Side-chain changes in a minibinder against a transglutaminase

The target is a transglutaminase from Pseudomonadota, possibly a single domain of it.

Target sequence: MLSLLCLIFAAWAWALDADYLPDEKLIERIRREHGAPAAERVAKWGALMQQLPAFDEMGRLRRVNAFVNSIPSATDMSIWGELDYWATPLEFLVKNAGDCDDYALTKYFTLRSSGIPAEKLRISYVRAWLPKQMKMEAHMVLSYFPSPDADPLILDNLISDIRPAPERTDLTPTHHFNAEGLWSARQRGQNGRIGDASRIGRWVGLLSRMKEGM

Starting binder sequence: MKMTDKEYRDFFRRKLDAGELSPSDAKSVQMYLRQVEDFGPDDPDLKDGFGELLREIVRRALAR

Folding the sequences together gives this model.
Amino acid sequence: MLSLLCLIFAAWAWALDADYLPDEKLIERIRREHGAPAAERVAKWGALMQQLPAFDEMGRLRRVNAFVNSIPSATDMSIWGELDYWATPLEFLVKNAGDCDDYALTKYFTLRSSGIPAEKLRISYVRAWLPKQMKMEAHMVLSYFPSPDADPLILDNLISDIRPAPERTDLTPTHHFNAEGLWSARQRGQNGRIGDASRIGRWVGLLSRMKEGM
Amino acid sequence: MKMTDKEYRDFFRRKLDAGELSPSDAKSVQMYLRQVEDFGPDDPDLKDGFGELLREIVRRALAR
Repeated sequence: MLSLLCLIFAAWAWALDADYLPDEKLIERIRREHGAPAAERVAKWGALMQQLPAFDEMGRLRRVNAFVNSIPSATDMSIWGELDYWATPLEFLVKNAGDCDDYALTKYFTLRSSGIPAEKLRISYVRAWLPKQMKMEAHMVLSYFPSPDADPLILDNLISDIRPAPERTDLTPTHHFNAEGLWSARQRGQNGRIGDASRIGRWVGLLSRMKEGM
Repeated sequence: MKMTDKEYRDFFRRKLDAGELSPSDAKSVQMYLRQVEDFGPDDPDLKDGFGELLREIVRRALAR
């Protein structure tokens, strides 16, 4: 009895935490407050999330990557007045603009809501080489691990194709994190775990804002 | 330029406050400073990952 109730409660809590599906009440509030184009983007995002269970995991990755990458890039300073603001998926979609962290985070939460397990998805800090600008920059991407020790597939906004990490020689990862942990990029699997994502203040703050209705 | 880690961080904070970095360099510096807060200044992945990038940003900032 108690273990069945715990399993039901855990499934219920997981579904509530992973279910970001916008309802009609939210879409209408966005329409009133931000206009029809913003409401339509959020509705399309909701429609996408409803379609994702019909596809295998690669189909989900491709569709989410394409949808989120269709949002125009802009600097966090120009959008939020902060250099490193972590927008919620709704803030990102409503504003119709963001930079690398906003893309990575929105893809993460969208794929999690589609049922991709947390252990397969990590948000990755990387150093990126930008060949056109002939410069390096700090960057953030989403990493999808088909299995615990496999090379991940990289979802970012610098290119449209989803490629394995060894093919992304322009990226050098430093750390990975998700709801389950924090990893050094020097090692694969659980061997690289160095702590909990609670050490990342921006992550803790983002989760708190999302839990409270954003 | 041979500065301590603290001197690099102080240099970058001054440049951010003064608006004297390109948008891309300002973002990279802010991400670095936040990761130092989260992981500590002695984290080996931060040192390896950011060392060359930070030196490039210093060179660009001094050339402006």

All structures and changes in binding described here are computed predictions, not experimental observations.

1. Q: What does D45Q, in the binder's third helix, do to binding? A: It is predicted to be neutral. Binder D45 forms a salt bridge with target R186 and a hydrogen bond to target S184. Glutamine gives these up, but still rests against R186 and bonds to the backbone of target T174, which may compensate. The parent sequence, meaning the best design so far, stays as it is.

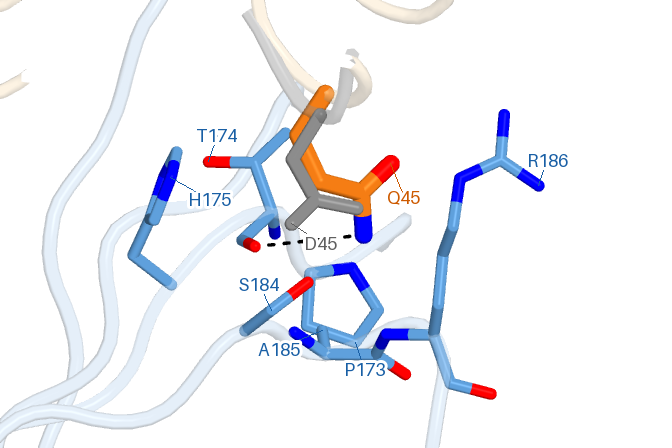
D45Q beside target T174, S184 and R186, with the old side chain in gray, the new one in orange and target residues in blue. In every panel, a dashed line is a polar contact in that particular model; the text counts only contacts that most of the models share.

2. Q: How does M31F, in the second helix, fare? A: This change is predicted to be deleterious and is dropped. The methionine lies against target A138 and H139. Phenylalanine also reaches target D84, C100 and M140, yet binder D45 loses its salt bridge and binder E56 its hydrogen bond to the backbone of target M136. The rigid ring may shift the binder where a flexible chain fits easily.

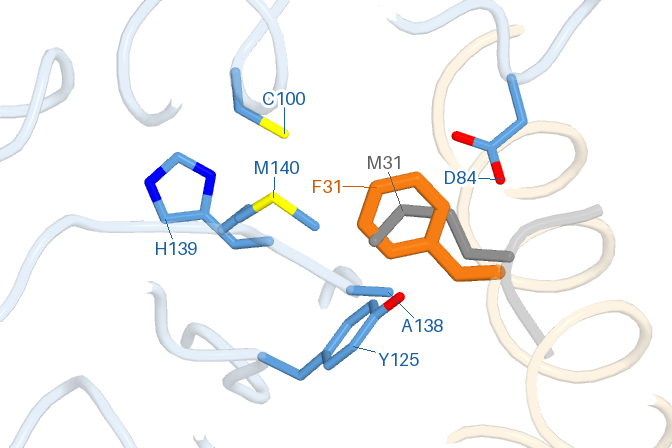
M31F among target D84, C100, A138, H139 and M140.

3. Q: What about E52M, in the third helix? A: The predicted effect is neutral, so E52 stays. Glutamate and methionine both lean on target M136, which suggests that this contact needs no charge.

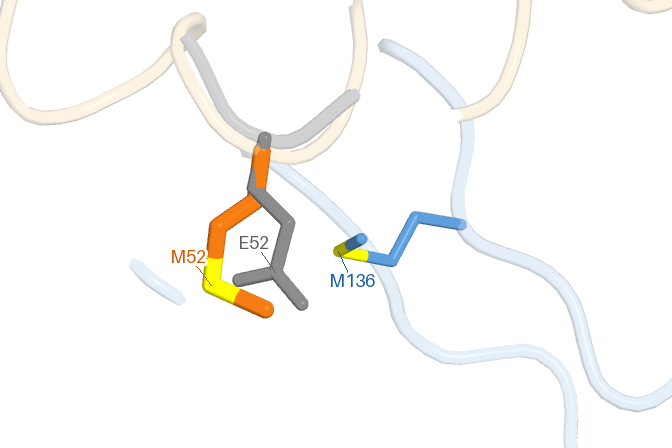
E52M next to target M136.

4. Q: What happens with D38N in the second helix and L53I in the third? A: Together they are predicted to be strongly deleterious, and neither is kept. Binder N38 still touches target I200 but lacks the aspartate's hydrogen bond to the backbone of target G201. Binder L53 covers target R127, M136, E137 and A138, whereas isoleucine, which branches nearer the backbone, misses E137 and A138. Binder E56 also loses hold of M136. Either change could be responsible.

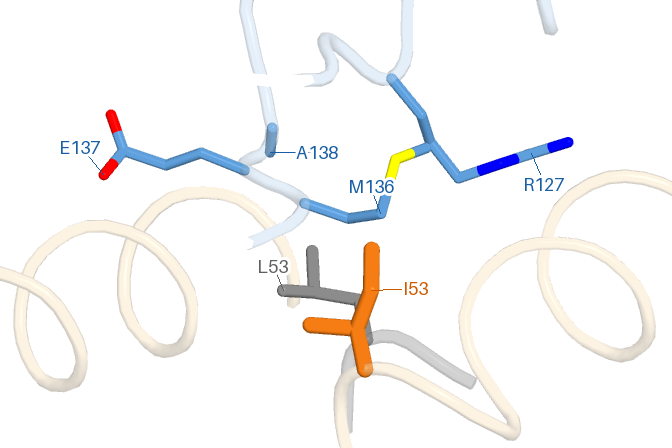
L53I facing target R127, M136, E137 and A138.

5. Q: What does R34N do in the second helix? A: It is predicted to be beneficial and enters the parent sequence. The arginine puts its positive charge close to target R202. Asparagine keeps contact with R202 and adds a hydrogen bond to target D84. Relief of repulsion and a well-placed polar group probably both contribute.

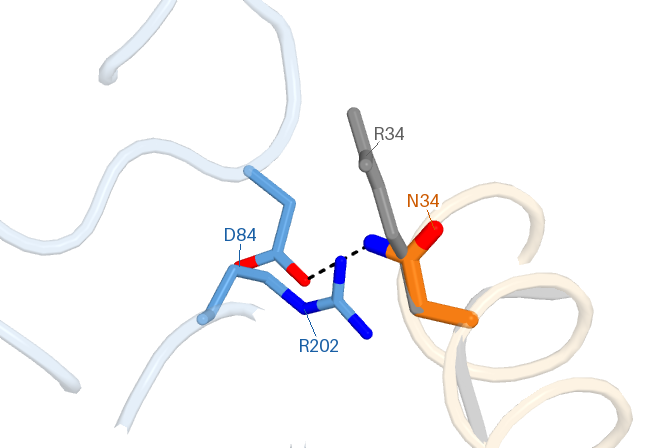
R34N with target D84 and R202.

6. Q: Suppose N34L is combined with E56D, in the third helix? A: The pair is predicted to be deleterious and is set aside. Leucine touches target D84 and R202, but its side chain cannot form the hydrogen bond to D84. Binder D56 still bonds to the backbone of target M136, without the packing of the longer glutamate. Placing a hydrocarbon between charged residues is a plausible cost, though this mutant does not separate the changes.

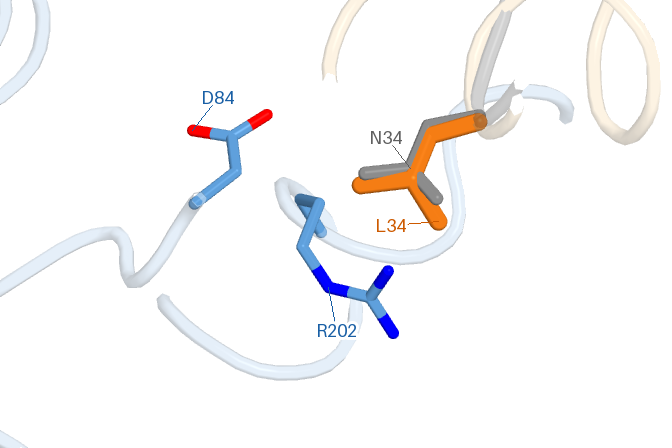
N34L with target D84 and R202.

7. Q: How does the design respond to F39R, late in the second helix? A: The change is predicted to be deleterious, and the parent sequence stands. Binder F39 sits among target Y125, H175, L182 and I200. Arginine keeps H175 and L182 and hydrogen-bonds to the histidine, while binder D43 loses its own bond to it. A charged group probably suits this largely nonpolar patch poorly.

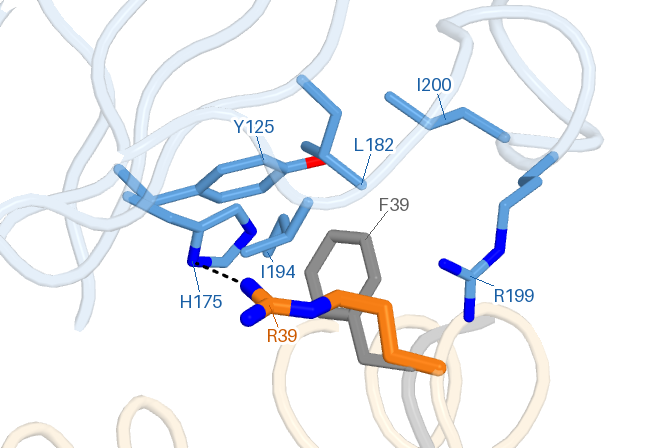
F39R among target Y125, H175, L182 and I200.

8. Q: What follows from S24E and N34W, both in the second helix? A: A deleterious effect is predicted, so neither goes forward. Binder S24 hydrogen-bonds to target K135 and E137. Glutamate replaces those bonds with a salt bridge to K135, but binder D25 loses its bridge to the same lysine. Tryptophan, like leucine, lies against target D84 and R202 without the hydrogen bond. That shared loss hints that position 34 prefers a small polar residue, although neither replacement comes alone.

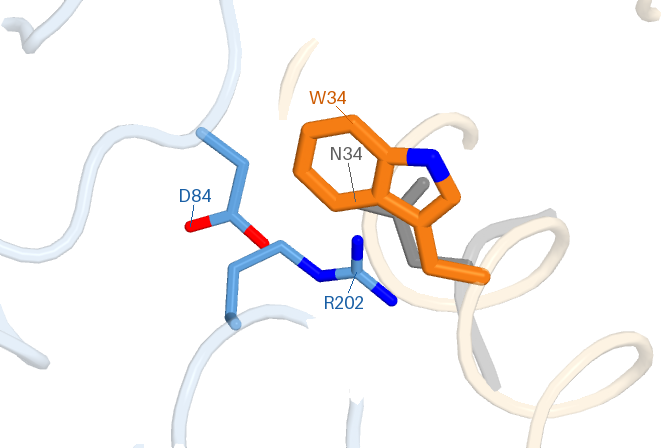
N34W with target D84 and R202.

9. Q: K27R in the second helix and D45E in the third both preserve charge, so what is their effect? A: They are predicted to be deleterious and are discarded. Binder K27 forms salt bridges with target D76, D84, D99 and D101. Of these, arginine keeps only D99, turning instead to target E137 and the backbone of A138. Binder E45 retains the links to target S184 and R186. The likelier cause is therefore a poor fit of arginine's broad, flat tip in the acidic cluster.

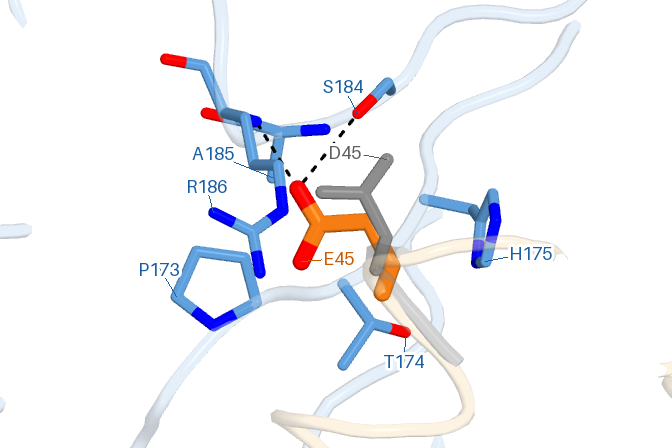
D45E beside target T174, H175, S184, A185 and R186.

10. Q: What does S24I do on its own? A: It is predicted to be neutral, and serine stays. Isoleucine only grazes target L130, Q133 and E137. The serine's hydrogen bonds disappear, as does the salt bridge from binder D25 to target K135. These polar links seem to add little, perhaps because water can satisfy the same groups.

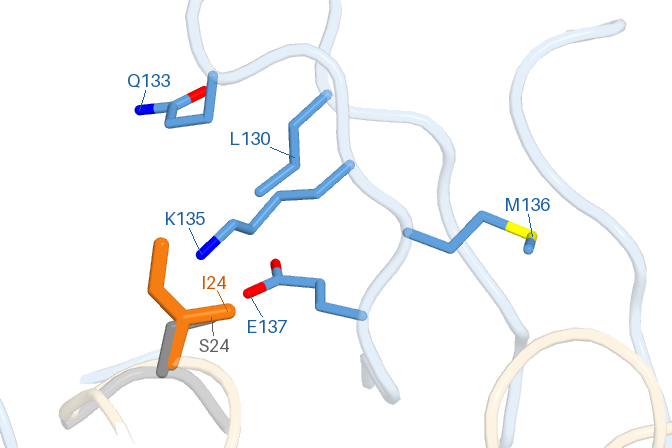
S24I near target L130, Q133, K135 and E137.

11. Q: What about E56L with R60D, toward the end of the third helix? A: The combination is predicted to be deleterious and is not retained. Binder E56 engages target M136, and binder R60 lies against target K135 despite their like charges. Neither replacement keeps a stable contact, and binder E52 also comes away from M136. Reversing the charge yields no salt bridge, so the lost contacts may outweigh any relief of repulsion.

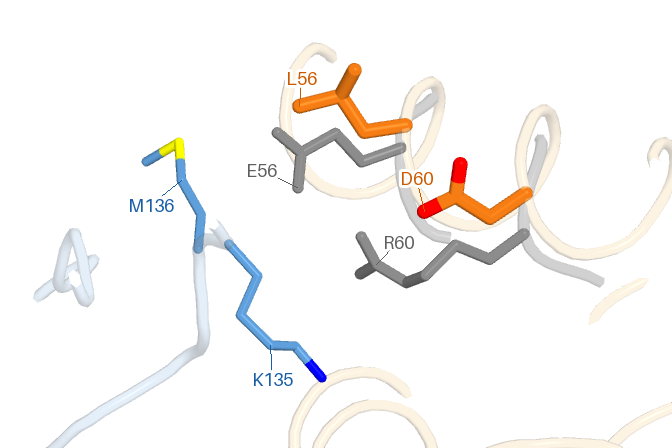
E56L and R60D with target K135 and M136.

12. Q: What happens with F12L in the first helix and F50Y in the third? A: This pair is predicted to be beneficial, and both join the parent sequence. Position 12 has no lasting contact with the target before or after, and either ring at position 50 rests on target A138. Binder L16 newly meets target L83. The helices may settle differently, but the contacts do not explain the gain or assign it to either change.

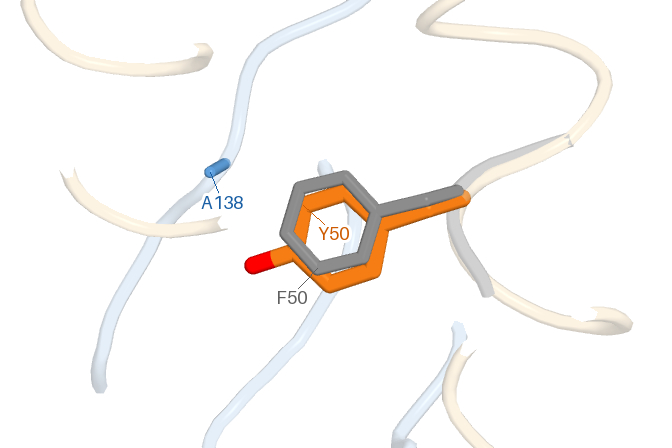
F50Y next to target A138.

13. Q: How does L53S, in the third helix, fare? A: It is predicted to be strongly deleterious, so leucine remains. In the parent sequence, L53 lies across target M136, E137 and A138. Serine scarcely reaches target R127 and M136, and binder E52 and E56 also lose their packing against M136. Leucine's nonpolar bulk and shape appear to seat this helix on the target strand, which would also fit the earlier mutant containing L53I.

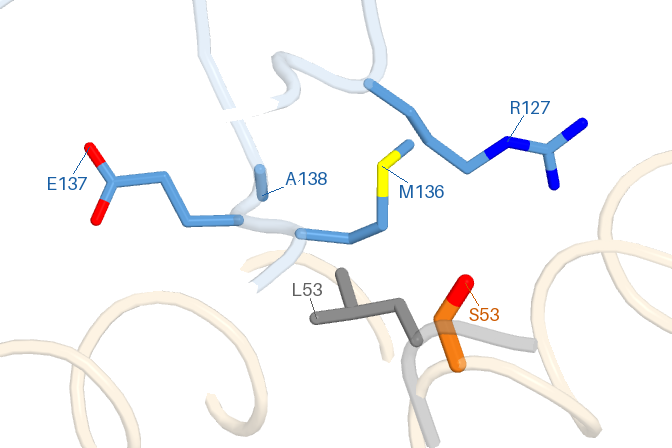
L53S facing target R127, M136, E137 and A138.

14. Q: What comes of V29A in the second helix and R59A in the third? A: The prediction is neutral, and the parent sequence is unchanged. Neither position holds a steady contact with the target, with or without alanine. Binder L16 parts from target L83 at no evident cost, suggesting that this contact is a minor one.

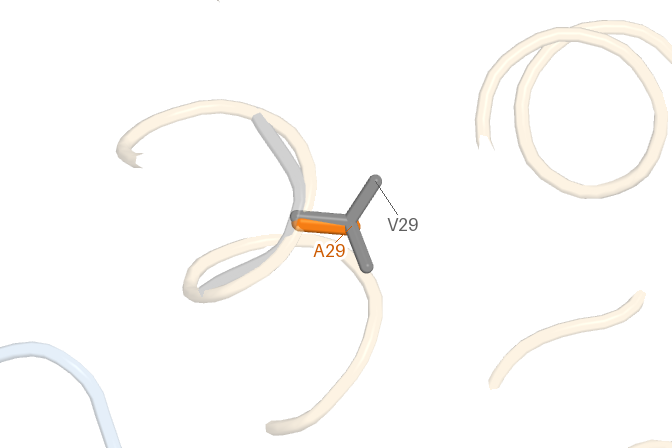
V29A, with no target residue near enough to be drawn.

15. Q: What if D45Q is paired with G49T, a helical turn away? A: This mutant is predicted to be neutral and is not adopted. Binder Q45 gives up the hydrogen bond to target S184 and makes one to the backbone of target P173. Binder T49 keeps glycine's backbone bond to target R127 and adds contact with target T172 and T174. There seems to be room for a small side chain, but no clear reward for it.

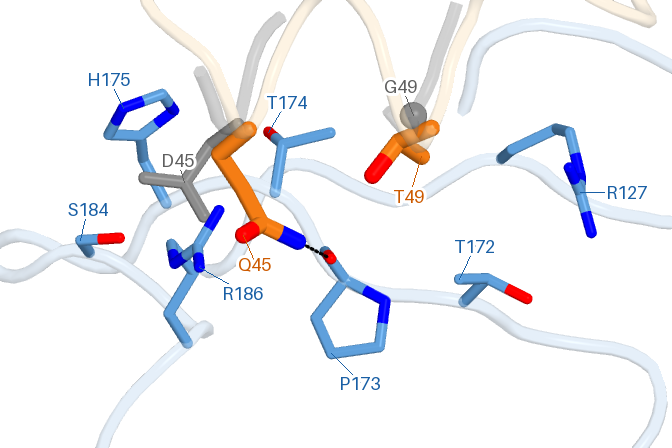
D45Q and G49T near target R127, T172, P173, T174 and S184.

16. Q: What do E52Q and E56D do together in the third helix? A: Their effect is predicted to be neutral, and both glutamates stay. Binder Q52 still leans on target M136 but lacks the salt bridge that E52 makes to target R127 in this parent sequence. Binder D56 only brushes M136. Tolerance of E56D here points toward N34L as the trouble in mutant 6, although the backgrounds differ.

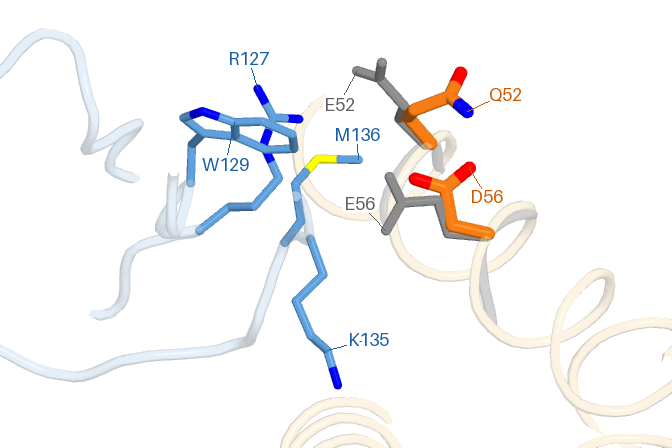
E52Q and E56D near target R127 and M136.

17. Q: What results from Y8K in the first helix and F39I in the second? A: They are predicted to be beneficial, and both are kept. Position 8 has no stable target contact in either form. Binder I39 stays against target H175 and gives up target Y125, L182 and I200, while the backbones of binder I39 and D38 gain hydrogen bonds to target R199. A smaller nonpolar residue may let the helix end approach that arginine, but a contribution from Y8K cannot be excluded.

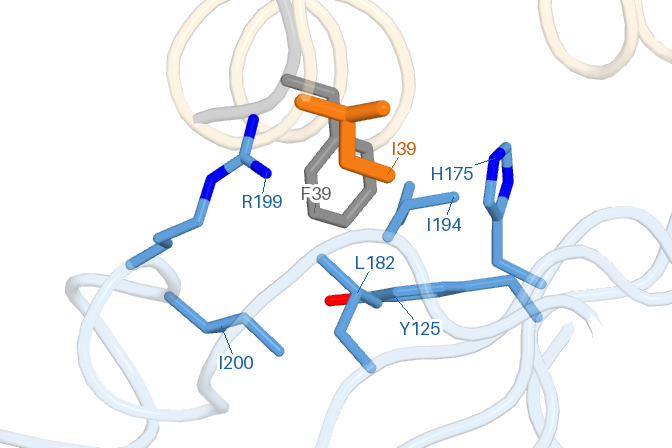
F39I among target Y125, H175, L182, R199 and I200.

The best design overall carries Y8K, F12L, R34N, F39I and F50Y. Together these changes are predicted to be strongly beneficial relative to the start, and the interface is modelled with confidence.

Final binder sequence: MKMTDKEKRDFLRRKLDAGELSPSDAKSVQMYLNQVEDIGPDDPDLKDGYGELLREIVRRALAR

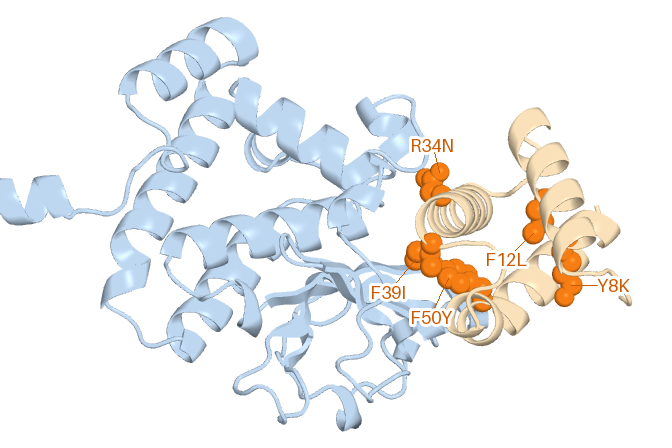
The whole final complex, with the target in pale blue, the binder in pale orange and side chains that differ from the start as orange spheres.

What, then, does this target want from a binder? The predictions favor an interface carried by the binder's second and third helices. On the second, they favor lysine at 27 for the cluster of target D76, D84, D99 and D101, and flexible methionine at 31 against target A138 and H139. Position 34 does best with a small, uncharged polar residue that bonds to target D84 without repelling target R202. Aspartate at 38 and a nonpolar residue such as isoleucine at 39 hold the helix end near target H175 and R199 to G201.

On the third helix, the clearest preference is for leucine at 53, lying across target M136 to A138. Tyrosine at 50 belongs to the best design, though its own share is unknown, like those of binder K8 and L12. Binder positions 24, 45 and 52 each tolerate a replacement, even though they touch the target.

The predictions disfavor serine at 53, phenylalanine at 31 and arginine at 34 or 39. Less certainly, because the changes come in pairs, they also disfavor arginine at 27, large nonpolar residues at 34, D38N with L53I, and giving up the contacts of 56 and 60 together. A side chain's fit in shape and charge appears to matter more than how much of the target it touches.